User: What chemical problem does this site on the Oscillospiraceae acyl-CoA thioesterase pose for a minibinder?

Target sequence: MKVVHHSNYIRWMEEARVYYLDKWGYNFRDLEESGLVSPVVSVTGRFVTSAEFTDEIIIYIGVSDLKSAKFVMNYRMIRESDGALVFEGESVHCFIREDRSIIRLERDLPGLYNKLKELKEQKDPD

Starting binder: MTVTVYAPIRIREGDRYIVPAGGRYATKDTLREAQEAAMEEAMAVIDRYDNIEEFRIDFEPEYNN

Co-folded model of the target and the binder:
């Protein structure tokens, strides 16, 4: 039996975030080339039930909080076959410049800020 | 200049609150490299526990002159 290890859920959170940011026009390669770094401030998670690697997992991503310099993503991971919640988590992010100054989201990245605000106000993001 | 990222971990297994021993950290030339390495260290620690209900990893950069 090939049970999904705990760290795989963390990798899935990262993959989902990167995928959706890229889909919205904010891929990390382009951001890094422009001199920005997006550190993860924290990651939290709750393991609800086990999944196997053969399970199809649907990941719903949302925005739990949006502040001037930080934002909080949330993740719900659902096994498609039976609708079971297998994992839920949150991650906290910011952007900084290479000189270590903190990016103010609305001022410096208004397009991204508005998208995050839109997602925070949705019941069923993406 | 180098950057060290510390990744303290807290785990809940039922009634037990666990703060894993030892440092999880990485020192690299850039924040991105240090962050990625510290995350990998944290993931390895997380995988040592079989019955985690909840976890938290923080990432704390320290810039070295």

Expert: A strand edge offers backbone hydrogen bonds beside a helix bearing both greasy and charged side chains, so a binder must cover nonpolar surface while satisfying polar groups. All structures and outcomes here are model predictions, plausible but untested by experiment.

User: What happens with p.Glu40Asp and p.Phe55Lys in the binder?

Expert: Predicted affinity falls sharply, and the model cannot place the variant reliably. Originally, Glu40 forms a salt bridge with target Arg11, while Phe55 nestles among target Ile10, Val43, Phe47 and Phe87. Aspartate shortens the acid's reach and lysine brings charge to a greasy pocket, so either could be responsible.

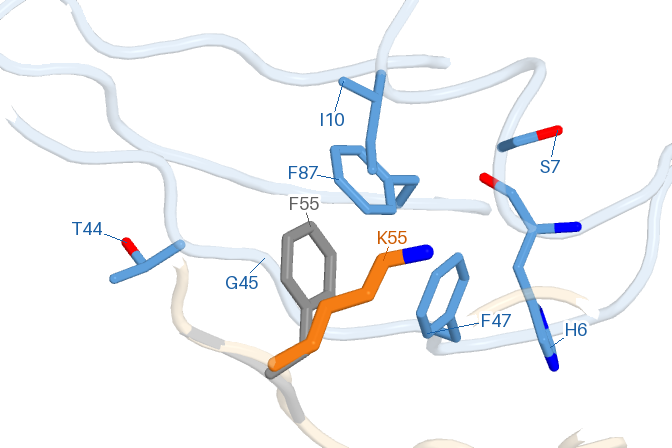
p.Phe55Lys overlaid on the parent's pose near target Ile10, Phe47 and Phe87, with the old side chain gray, the new orange and target residues blue. Throughout, dashed lines are the polar contacts of just the one model drawn; the text follows the consensus of the predictions, so the two can differ.

User: And p.Met43Asp, p.Phe55Gln and p.Asp58Asn?

Expert: The predicted effect is strongly negative, with no dependable pose. The parent's Met43 lies against target Ser7, Ile10 and Arg11, whereas its Asp58 only grazes the target strand. Making both 43 and 55 polar probably sacrifices hydrophobic contact.

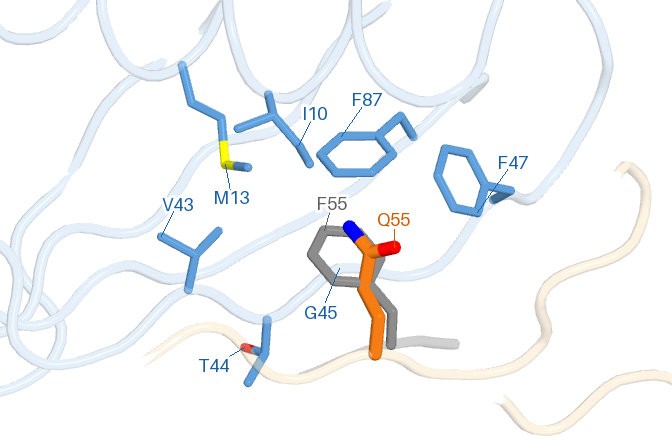
p.Phe55Gln overlaid on the parent's pose near target Ile10, Val43 and Phe87.

User: What about p.Ile46His alone?

Expert: It is expected to hurt greatly, leaving the binder's placement uncertain. Ile46 rests on target His6, and a flat, polar imidazole may fit poorly where a branched hydrocarbon sits.

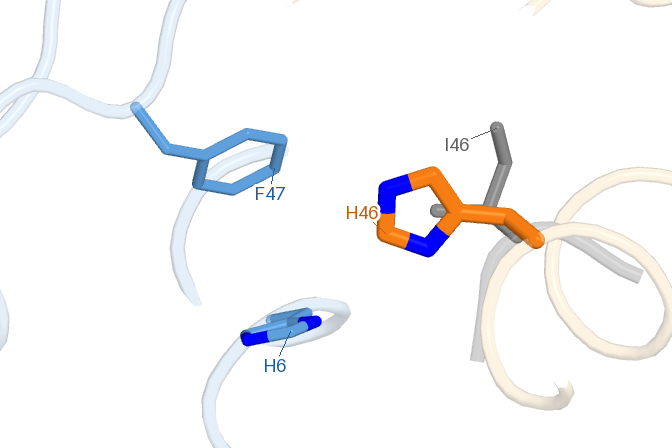
p.Ile46His with target His6 and Phe47.

User: How do p.Met1Ile, p.Asp50Asn and p.Phe55Tyr fare?

Expert: Predicted affinity decreases. Tyr55 keeps phenylalanine's contacts, Asn50 skims target His6 as aspartate does, and binder residue 1 loses a faint touch with target Arg100. Burying tyrosine's hydroxyl may be costly, but that change is not isolated.

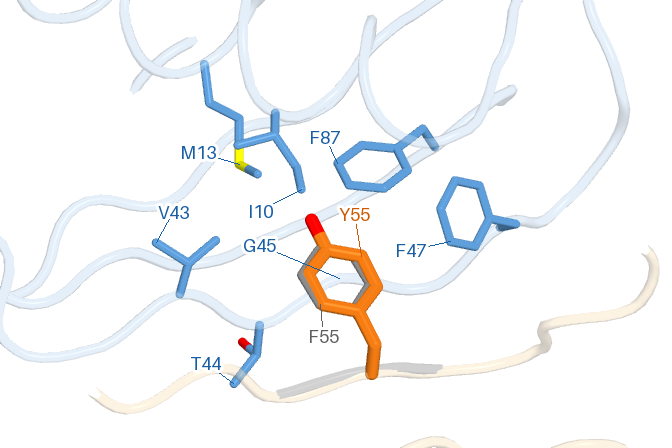
p.Phe55Tyr with target Ile10, Met13, Phe47 and Phe87.

User: What of p.Glu53Asp with p.Phe55Asn?

Expert: Predicted affinity drops steeply, and no trustworthy pose emerges. The parent's residue 53 bonds to target Phe47 through the backbone, which aspartate could also do. The likelier problem is small, polar asparagine in the pocket.

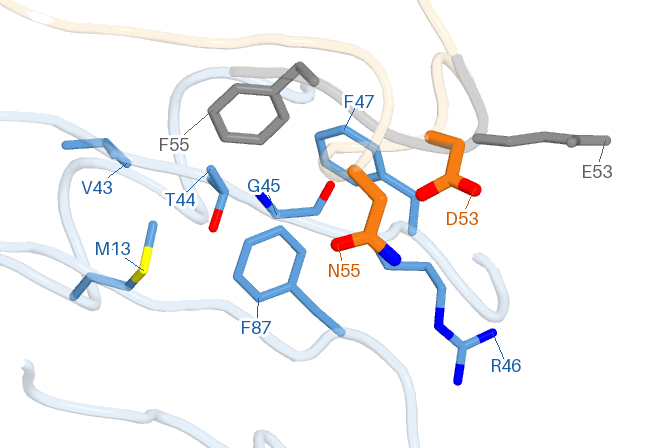
p.Phe55Asn and p.Glu53Asp overlaid on the parent's pose near target Arg46, Phe47 and Phe87.

User: Does p.Tyr63Phe matter?

Expert: Predicted affinity is essentially unchanged, so the parent sequence stays. Either ring leans on target Arg100, suggesting that the hydroxyl adds little.

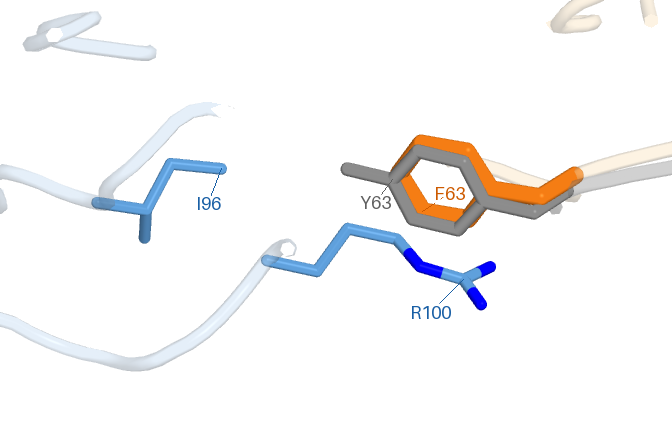
p.Tyr63Phe with target Ile96 and Arg100.

User: Suppose p.Tyr63Phe comes with p.Glu41Ala and p.Glu53Val?

Expert: Predicted affinity rises, and this becomes the parent sequence. Binder residue 41 has no lasting target contact either way, Val53 keeps the backbone bond to target Phe47, and Phe63 still meets target Arg100. Since p.Tyr63Phe alone is neutral, the other changes probably matter, perhaps because alanine suits the binder's helix and valine its strand.

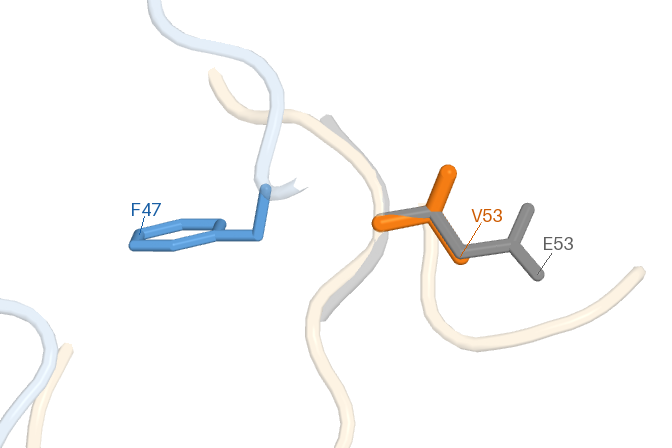
p.Glu53Val with target Phe47.

User: What does p.Val19His do?

Expert: It is expected to help, and it joins the parent sequence. Neither residue, on the binder's second strand, holds a contact with the target, so the interface offers no explanation.

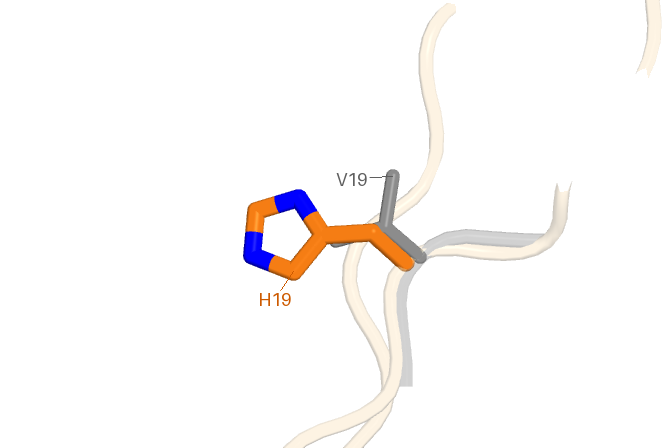
p.Val19His, with no target residue near enough to draw.

User: And p.Lys28Gly with p.Tyr49Arg?

Expert: The predicted effect is positive, and both are carried forward. Binder residue 28 stays clear of the target, while loop residue 49 trades a backbone hydrogen bond to target His6 for a glancing touch. Binder Glu54 and Phe59 also lose packing against target Arg46 and Val41, respectively. These contacts do not explain the gain.

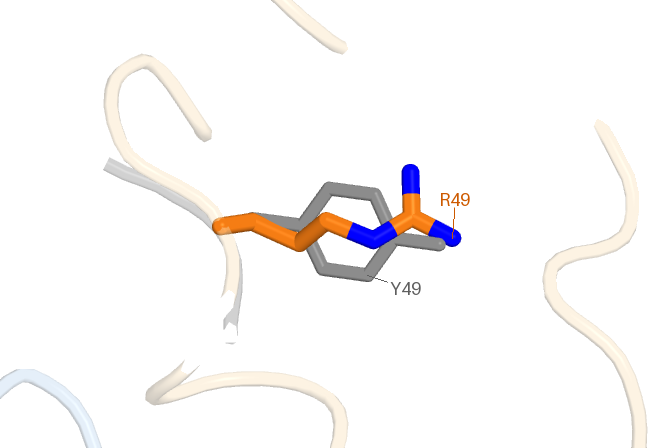
p.Tyr49Arg, with no target residue near enough to draw.

User: How about p.Gln35Leu with p.Glu54Asp?

Expert: This pair is expected to hurt. The binder's helical Gln35 lies on target Pro39 and Val40 and hydrogen-bonds to the Val40 backbone, whereas leucine keeps only the Pro39 contact. Asp54 settles against target Arg46, and binder Arg49 and Phe59 gain contacts, apparently without compensating. Neither change can be singled out.

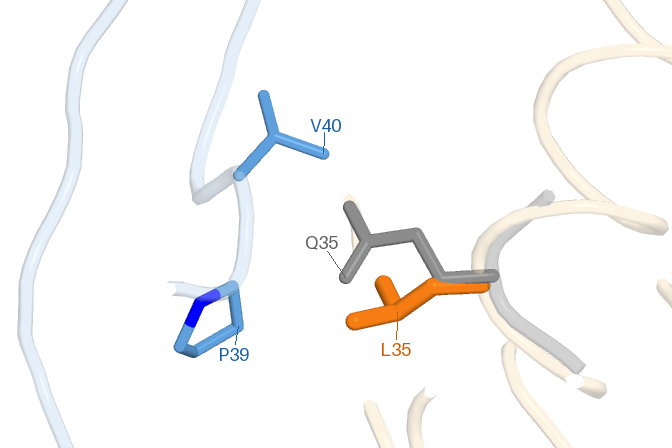
p.Gln35Leu with target Pro39 and Val40.

User: What about p.Gln35Tyr?

Expert: Predicted affinity decreases greatly. Tyrosine touches target Pro39 but gives up Val40, and binder Leu31 loses Pro39. Despite new contacts elsewhere, the bulky ring seems to disturb the helix's fit.

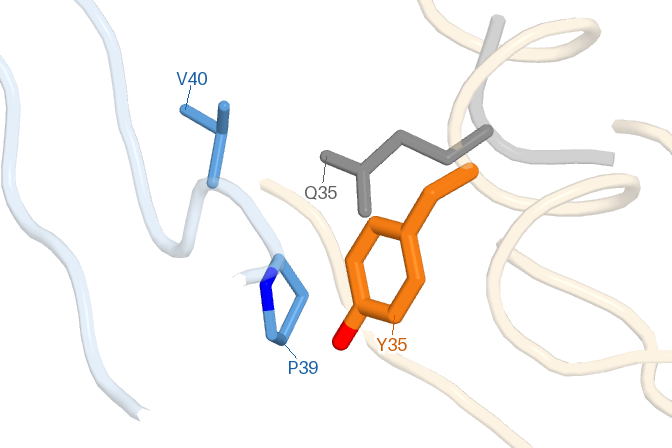
p.Gln35Tyr with target Pro39 and Val40.

User: And p.Gln35Val?

Expert: The predicted effect is about neutral, and the parent keeps glutamine. Valine only brushes target Pro39 and Val40, while binder Phe59 regains packing on target Val41. The hydrogen bond thus appears dispensable, and fit may matter more.

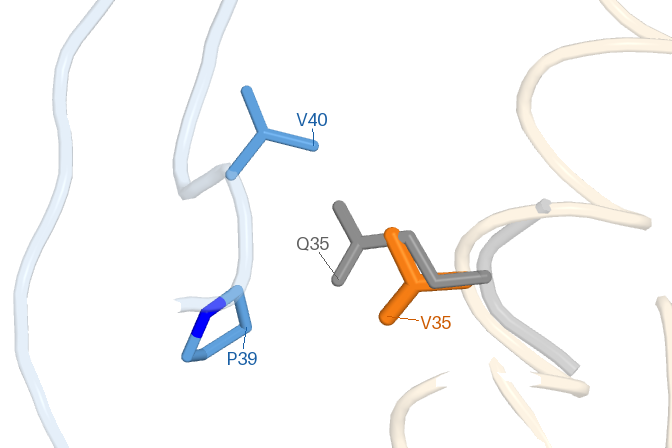
p.Gln35Val with target Pro39 and Val40.

User: What follows from p.Gln35Asn, p.Met39Lys and p.Met43Leu?

Expert: Predicted affinity falls a long way. Asn35 retains the hydrogen bond and Leu43 keeps methionine's partners, but binder residue 39 abandons target Ile10 for a salt bridge with target Glu14. That ion pair may be a poor trade for hydrophobic cover, though the changes are not separated.

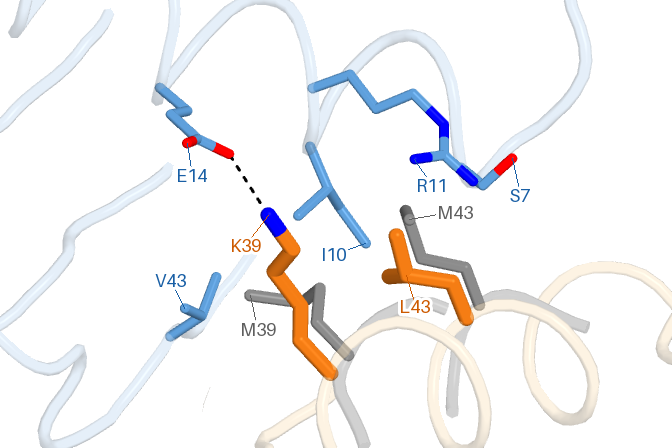
p.Met43Leu and p.Met39Lys with target Ile10, Arg11 and Glu14.

User: What of p.Glu54Gln, p.Asp58Glu and p.Phe63Ile?

Expert: Together they are expected to hurt badly. Binder residues 54 and 58 touch the target strand only lightly, before and after, and Ile63 still meets target Arg100. Losing an aromatic face against arginine, or an acid near target Arg46, could matter, but the contacts do not settle it.

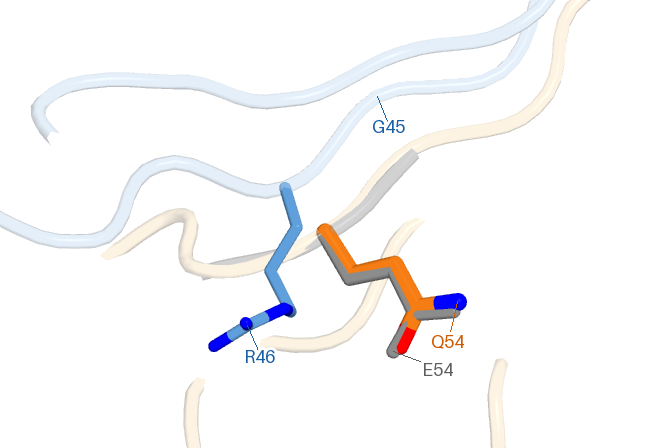
p.Glu54Gln with target Gly45 and Arg46.

User: What does p.Phe55Glu do alone?

Expert: The predicted effect is severely negative, and the pose becomes unreliable. Replacing the ring is enough by itself, probably because a carboxylate neither fills the pocket by target Ile10, Phe47 and Phe87 nor tolerates burial there.

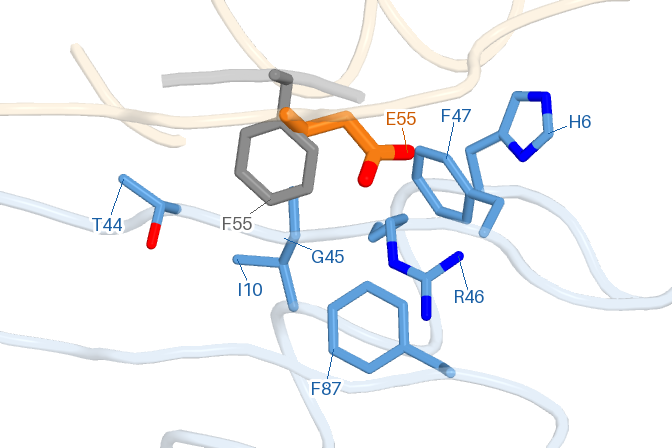
p.Phe55Glu overlaid on the parent's pose near target Ile10, Phe47 and Phe87.

User: And p.Glu40Gln with p.Ile46Gly?

Expert: Predicted affinity falls heavily, and the binder shifts. Gln40 loses the salt bridge to target Arg11, and Gly46 leaves target His6. Binder Met43 also slips off Arg11, and binder Asp47 loses packing and a hydrogen bond with target Ser7. Either change could loosen the helix's hold, and glycine may weaken the helix itself.

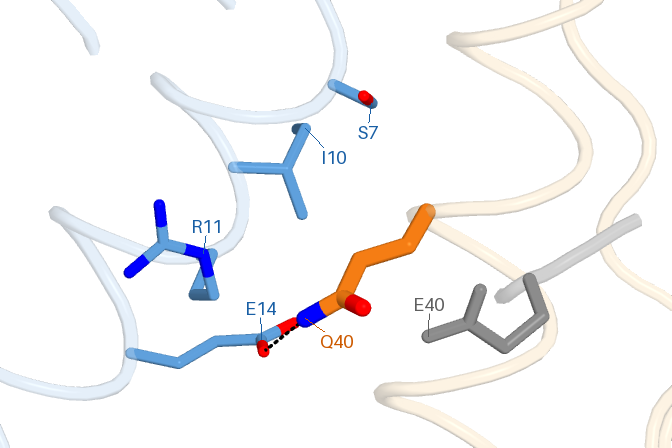
p.Glu40Gln with target Ser7, Ile10 and Arg11.

User: Which design comes out best?

Expert: The parent carrying p.Val19His, p.Lys28Gly, p.Glu41Ala, p.Tyr49Arg, p.Glu53Val and p.Tyr63Phe has a confidently modelled interface and far higher predicted affinity than the start.

Final binder: MTVTVYAPIRIREGDRYIHPAGGRYATGDTLREAQEAAMEAAMAVIDRRDNIVEFRIDFEPEFNN

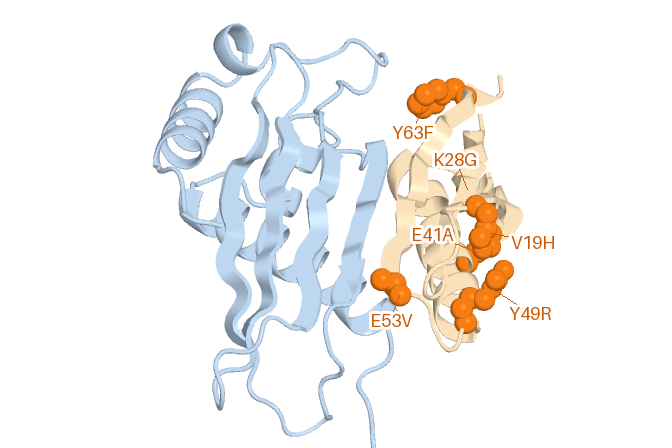
The final complex, with the target pale blue, the binder pale orange and side chains that differ from the start as orange spheres.

User: So what does this target want?

Expert: The predictions favor a binder strand whose residues 53, 55, 57 and 59 pair by backbone with target Phe47, Gly45, Val43 and Val41. Phenylalanine at 55 fills the adjoining pocket, and every variant replacing it fares worse. Either aromatic ring tried at 63 suits target Arg100.

On the binder's helix, they favor isoleucine at 46 against target His6, and glutamine or compact valine at 35. Methionines at 39 and 43 over target Ile10, and glutamate at 40 facing target Arg11, look worth keeping, though none is changed alone. Binder Leu31, Arg32 and Asp47 hold their contacts in the final design but are never varied.

The predicted gains come from changes with little or no side-chain contact, and from keeping this core intact. What the predictions disfavor most clearly is charge or a polar amide at 55, histidine at 46 and a bulky ring at 35.